Mutating a Minibinder Against an N-Acetyltransferase Domain-Containing Protein

Our target is an N-acetyltransferase domain-containing protein, or possibly one domain of it, with this sequence: MTEKIRMATKDDAKAILAIYAPYVKETAITFEYEVPSLIDFEARIIQTLSRYPYLVAQKEDGTIVGYAYAGVYKGRAAYDWSCEVTIYLAKDVKSQGLGTRLYQALEVELQKLNIIQVLACVTAGNIGSIKFHEKLGYEQAGFFSNLGYKFNEWYDVVWLQKTIQPVTIPPKKFIPYKKDLR

We start from a minibinder of 94 residues: GYEQKLALARKIVFAGKEILKDASLSKDEKYEKLRKEVIRLMREAFGNAVSDNSIEEVYLLVFYNVRTALENGQGDDAMMEKIAEPVADFIESL

A model of the two together, with the target as the first chain:
């Protein structure tokens, strides 16, 4: 495995956006209609890192070839132990198992924060992504018909769920991600 | 202490609200005006004890949260107070 998995910084935004932009323009894998600006994407990275891990996979030559991050599922404190997870790989990436390595690294980081439940939202027609998540231990938890509209079509959505550590009573306190800035 | 950082966060967030809702400003003008105001307030509070990179991260966090609130029709003072809390936590971590 030649790719190094590390925490993102805002300076990775251009490279990450280059991976994301084709998905926005060409697919219903994301329901975003327009590619965000660089400043908007930098802001998204910082917002995530204020509370959750954001990981990139980087080749030895410095090329970013994939990323994965967590975000809030719902804003009420009762949901603190649950989060949504997202992964994207460059369309031309050839490394076998890169998505697995990214998600496994993300889950390790989330376990350190005492997260118990991770959720993934996948367009129902994206069978490859559904199978990918299922191989990693996610189970289909919900189906919503005609939930998103793009390209003059309606799309169904599947939510997948994985318990990444024991459900205890009480749970250990959620500890937001804190970047070491020194 | 923390109360001083929360007061700073409030100043930044409310300034951001006024800047980002100003229809007379272009998108680029809003970004630059917000960036300058965050630099001013952070340097007033910390001088050189915080890096330029840290100030930029505060700017980006405020930009994201205030604009998102305004786009969702949630630009009231109660929402701005709620946004100030995680901004203060972020400033505390610097």
């Amino acid at each position: 495995m030649t790719e190094k998995i590390r925490m993102a910084t805002k300076d990775d935004a251009k490279a990450i956006l280059a991976i994301y932009a084709p998905y926005v323009k060409e697919t219903a894998i994301t329901f975003e209609y327009e590619v965000p600006s660089l400043i908007d994407f930098e802001a998204r990275i910082i917002q995530t890192l204020s509370r959750y891990p954001y990981l990139v996979a980087q080749k030895e030559d410095g090329t970013i070839v994939g990323y994965a991050y967590a975000g809030v599922y719902k804003g009420r404190a009762a949901y603190d132990w649950s989060c949504e997870v997202t992964i994207y790989l460059a369309k031309d990436v050839k490394s076998q198992g890169l998505g697995t390595r990214l998600y496994q690294a993300l889950e390790v980081e989330l376990q350190k924060l005492n997260i118990i439940q991770v959720l993934a939202c996948v367009t129902a027609g994206n069978i490859g992504s559904i199978k990918f998540h299922e191989k990693l231990g996610y189970e289909q938890a919900g189906f919503f018909s005609n939930l998103g509209y793009k390209f003059n079509e309606w799309y169904d959505v599947v939510w997948l769920q994985k318990t990444i550590q024991p459900v205890t009573i009480p749970p250990k306190k959620f500890i937001p991600y804190k970047k070491d800035l020194r | 202490g923390y109360e001083q950082k929360l007061a700073l966060a409030r100043k930044i967030v409310f300034a951001g609200k006024e800047i980002l809702k100003d229809a007379s400003l272009s998108k680029d003008e809003k970004y630059e005006k917000l960036r300058k105001e965050v630099i001013r307030l952070m340097r007033e509070a910390f001088g050189n004890a915080v890096s330029d990179n840290s100030i930029e991260e505060v700017y980006l966090l405020v930009f994201y949260n205030v604009r998102t609130a305004l786009e969702n029709g949630q630009g009231d003072d109660a929402m701005m107070e709620k946004i100030a809390e995680p901004v203060a936590d972020f400033i505390e971590s610097l």

The site centres on a target helix running from Ile39 to Ser50. It offers a hydrophobic patch of Ile39, Ala43 and Ile46, set among polar Asp40, Glu42, Arg44 and Gln47, with Lys10, Lys178 and Lys179 nearby. The binder meets it mainly through its third helix.

Every structure and binding outcome here is computed rather than measured. Each trial mutates the best design so far, which we call the reference, and is compared with it.

Trial 1 pairs Glu56His with Phe63Val, and predicted binding is far weaker. In the reference's third helix, Glu56 rests against target Lys10, close to the like charge of target Glu42, while Phe63 covers target Ala43. The variant cannot be placed reliably on the target, so we have no new contacts to read, and we cannot tell which mutation is responsible.

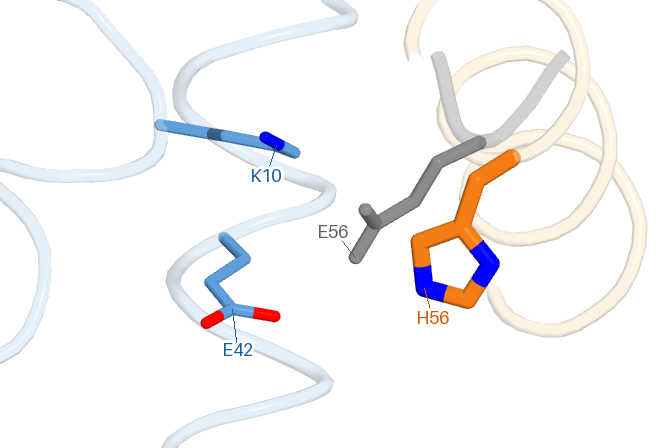
Glu56His beside target Lys10 and Glu42, with the old side chain in gray, the new one in orange and target residues in blue. Each close-up shows one of several predicted models, with close polar atoms joined by dashes; only those that persist from model to model count as bonds in the text.

Trial 2, Lys21Ser, ranks higher. Neither side chain at this position in the binder's first helix makes lasting contact with the target. Elsewhere, binder Phe90 gains packing against target Ile46, but the contacts offer no direct explanation. Ser21 goes into the reference.

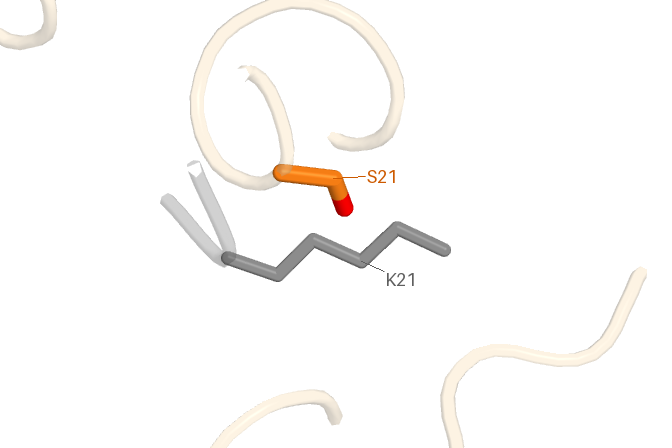
Lys21Ser, with no target residue near enough to draw.

With Asn53Trp, trial 3 ranks far lower. Asn53, in the binder's third helix, hydrogen bonds to target Lys10, and with tryptophan no dependable complex emerges. Tryptophan lacks the side-chain oxygen that accepts such a bond, and it may also be too bulky here.

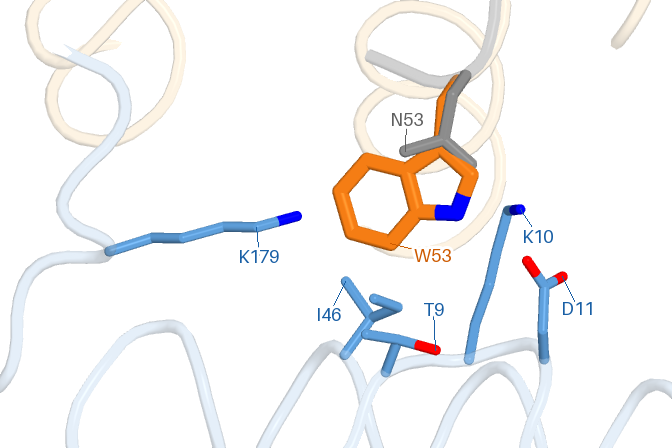
Asn53Trp laid onto the reference's pose, near target Thr9, Lys10, Asp11, Ile46 and Lys179.

Trial 4 makes Asn65Ser, and predicted binding weakens sharply. Further along the same binder helix, Asn65 hydrogen bonds to target Gln47, whereas the variant's placement is uncertain. Serine can form hydrogen bonds too, but it is shorter and may not reach.

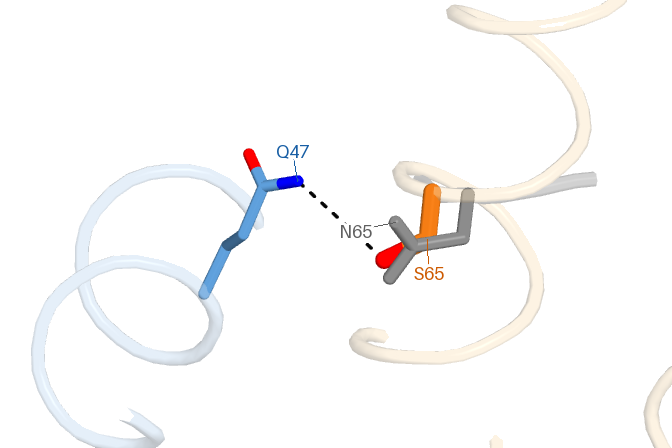
Asn65Ser beside target Gln47.

Trial 5 combines Glu57Gln and Arg67His and ranks far below the reference. Both original residues form salt bridges from the third helix, Glu57 to target Lys179 and Arg67 to target Asp40. Glutamine is neutral and histidine mostly so, which makes lost attraction a plausible cause. But the variant has no trustworthy docked structure, and the two effects cannot be separated.

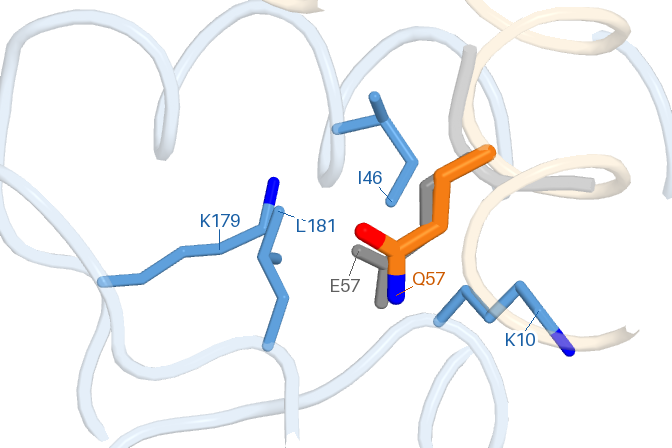
Glu57Gln among target Lys10, Ile46, Lys179 and Leu181.

In trial 6, Leu60Ile gives much weaker predicted binding. Binder Leu60 sits in the middle of the interface, against target Lys10, Glu42, Ala43 and Ile46, and with isoleucine the binder finds no convincing position. Isoleucine has the same size but branches next to the backbone, so shape probably matters here as well as hydrophobicity.

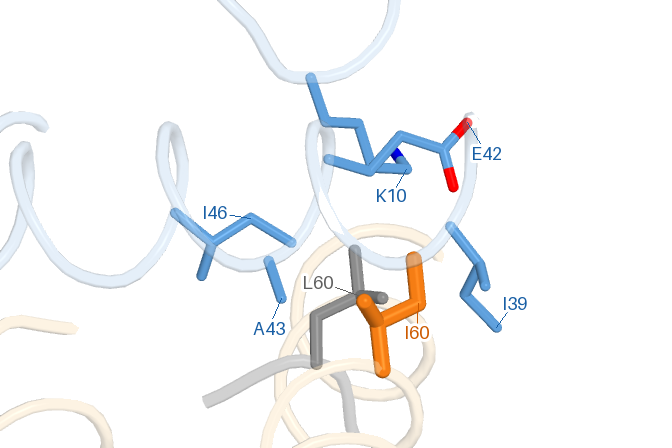
Leu60Ile among target Lys10, Ile39, Glu42, Ala43 and Ile46.

Trial 7 joins Glu57Gln to Asn65Thr, and the pair ranks far lower. At stake are the salt bridge to target Lys179 and the hydrogen bond to target Gln47, but the modelled complex is too uncertain to show their fate. Notice that we have not seen Glu57Gln alone, so we still cannot assign it the blame.

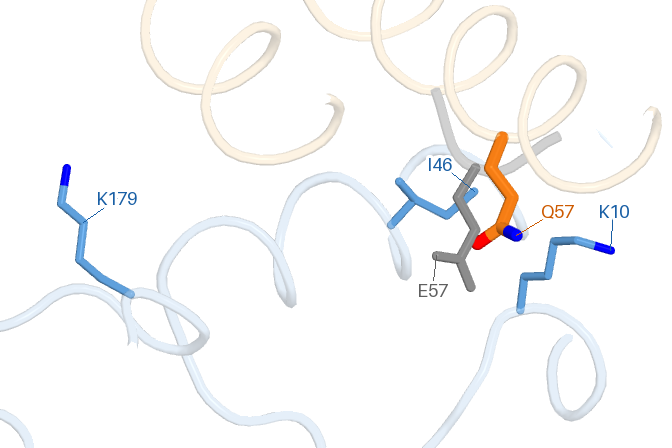
Glu57Gln with target Lys10, Ile46 and Lys179.

Trial 8 brings Ser93Asn, and predicted binding is stronger. In the binder's fourth helix, serine only grazes target Lys179 and Leu181, while asparagine settles against target Lys178. Its extra reach may be what helps, even though binder Leu61 loses contact with target Ser50. We carry Asn93 forward.

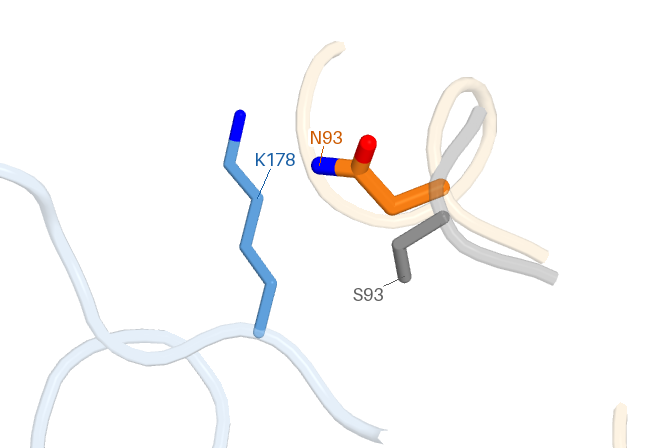
Ser93Asn beside target Lys178.

Leu61Phe and Arg67Lys come together in trial 9, which ranks higher. In the third helix, Leu61 lies against target Ile46 and Gln47, and phenylalanine keeps both while extending to target Ser50. Binder Lys67 preserves the salt bridge to target Asp40, which binder Phe63 now also touches. The broader ring may cover the target helix better, though this trial cannot divide the credit. Both mutations join the reference.

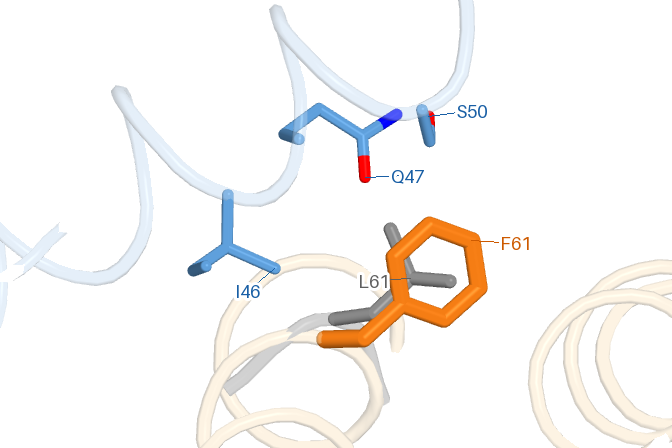
Leu61Phe with target Ile46, Gln47 and Ser50.

Trial 10, Phe90Lys, makes predicted binding far weaker. From the fourth helix, Phe90 covers target Ile46 and Ser50, whereas lysine merely brushes that isoleucine. Binder Tyr59, Phe61 and Phe63 also lose their packing against target Ile39, Gln47 and Asp40, respectively. New salt bridges link binder Lys27 to target Asp40 and binder Glu56 to target Lys10, but they apparently cannot make up for the lost packing.

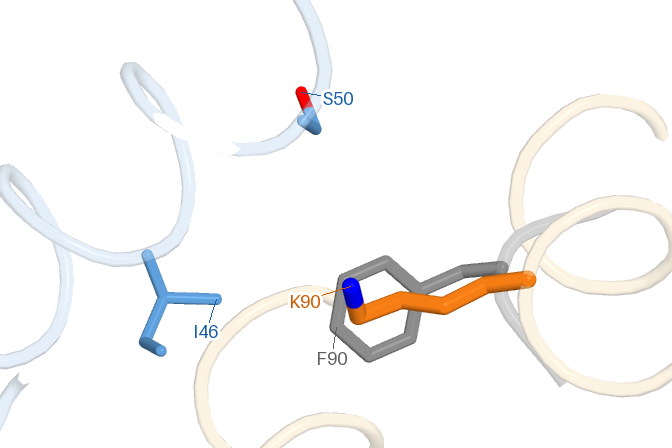
Phe90Lys beside target Ile46 and Ser50.

Trial 11, Phe63Leu, ranks far higher. In the third helix, phenylalanine presses against target Asp40 and Ala43, while leucine makes only glancing contact with target Ile39 and Asp40. But look at the neighbours. Target Asp40 loses its salt bridge with binder Lys67 and engages the binder's second helix, through a salt bridge with Lys27 and both a hydrogen bond and packing with Tyr31. Binder Tyr59 also leaves target Ile39. One reading is that the smaller side chain makes room for the second helix to close in. Leu63 is kept.

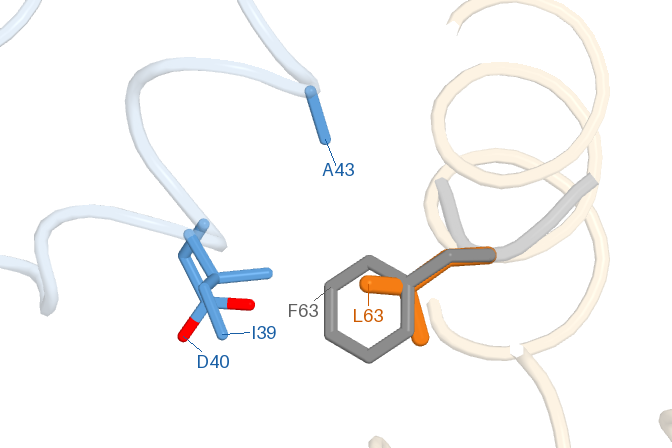
Phe63Leu with target Ile39, Asp40 and Ala43.

Phe61Ile, in trial 12, weakens predicted binding. Isoleucine retains the ring's contacts with target Ile46 and Gln47 but misses target Ser50. That supports the idea that reach is useful at this position.

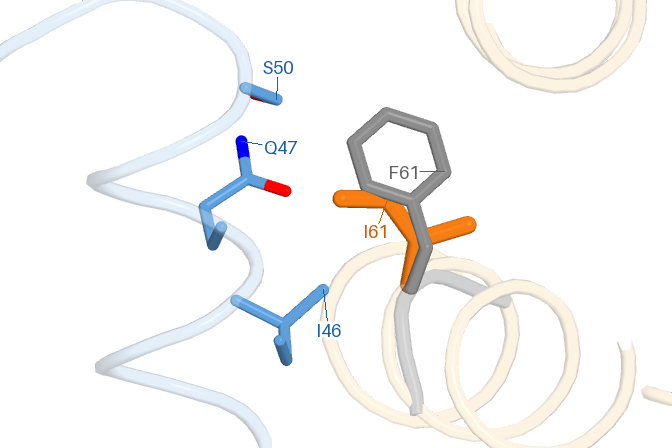
Phe61Ile with target Ile46, Gln47 and Ser50.

Trial 13 makes Glu57Leu and ranks lower. Leucine still lies against target Lys10 and Ile46 and adds target Leu181, but the salt bridge to target Lys179 is gone. The charge seems worth more than the added packing, which also fits both trials containing Glu57Gln.

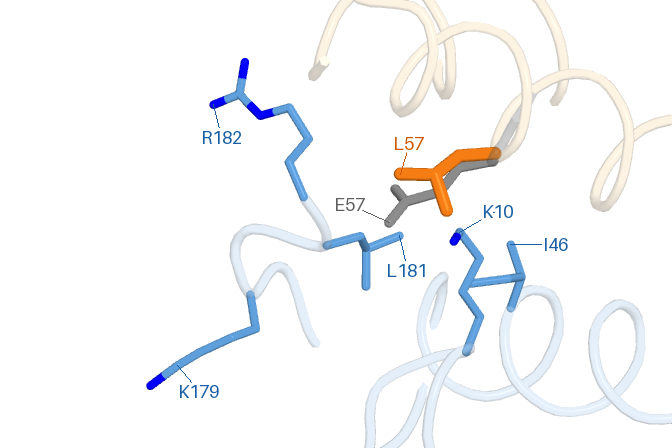
Glu57Leu among target Lys10, Ile46, Lys179, Leu181 and Arg182.

In trial 14, Lys30Gln leaves predicted binding essentially unchanged. Neither residue at this second-helix position touches the target consistently, so there is probably little to gain or lose. The reference keeps Lys30.

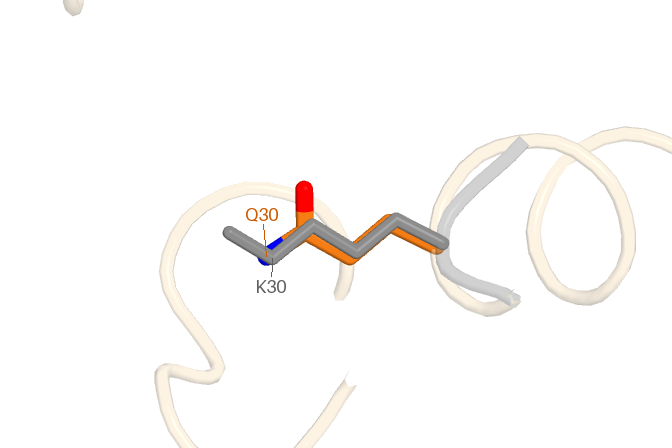
Lys30Gln, with no target residue near enough to draw.

Trial 15, Leu60Tyr, ranks below the reference. Tyrosine keeps leucine's partners, adds target Ile39 and hydrogen bonds to target Glu42. Binder Glu56 even trades its closeness to that glutamate for a salt bridge with target Lys10. However, binder Glu57 loses packing against target Lys10, and binder Phe61 loses target Ile46. As with isoleucine, the shape may fit less well, here unsettling the neighbours.

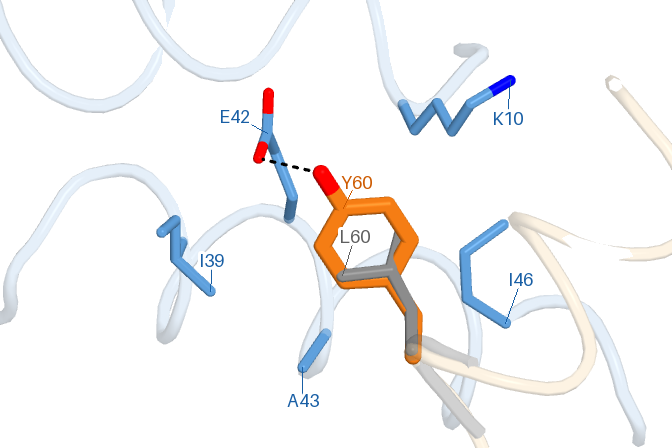
Leu60Tyr among target Lys10, Ile39, Glu42, Ala43 and Ile46.

The best design overall is therefore the one from trial 11, carrying Lys21Ser, Leu61Phe, Phe63Leu, Arg67Lys and Ser93Asn. It ranks far above the start, and its interface is predicted with confidence. Here is its sequence: GYEQKLALARKIVFAGKEILSDASLSKDEKYEKLRKEVIRLMREAFGNAVSDNSIEEVYLFVLYNVKTALENGQGDDAMMEKIAEPVADFIENL

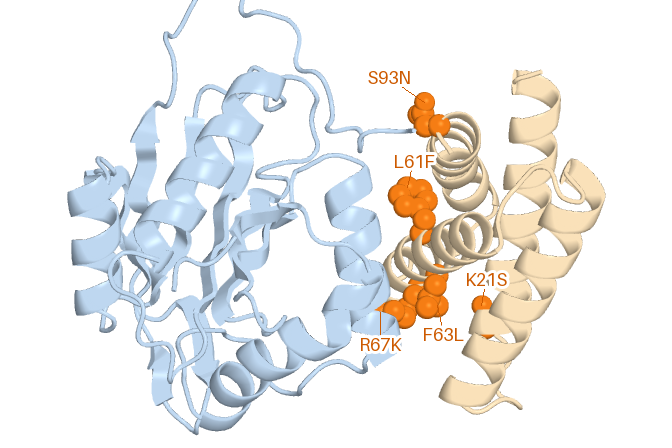
The final complex, with the target in pale blue, the binder in pale orange and side chains that differ from the start as orange spheres.

So what does this target want from a binder? The predictions favor well-fitted hydrophobic cover around target Ile46, with leucine at binder position 60 and phenylalanine at 61 and 90. Binder Tyr64 extends that cover over target Ala43, Arg44 and Gln47, although no trial tests it.

Around this core, they favor matched polar partners: binder Asn53 for target Lys10, binder Asn65 for target Gln47, and negatively charged binder Glu57 for target Lys179. At binder position 63 they prefer leucine to phenylalanine, with binder Lys27 and Tyr31 engaging target Asp40. Binder Ser21 and Asn93 are also favored, though neither is among the final design's steady contacts.

They argue against isoleucine or tyrosine at binder position 60, isoleucine at 61, lysine at 90, tryptophan at 53, a shorter side chain at 65, and giving up the charge at 57. A mutation can add contacts and still rank lower, so judge each one by what happens across the whole interface.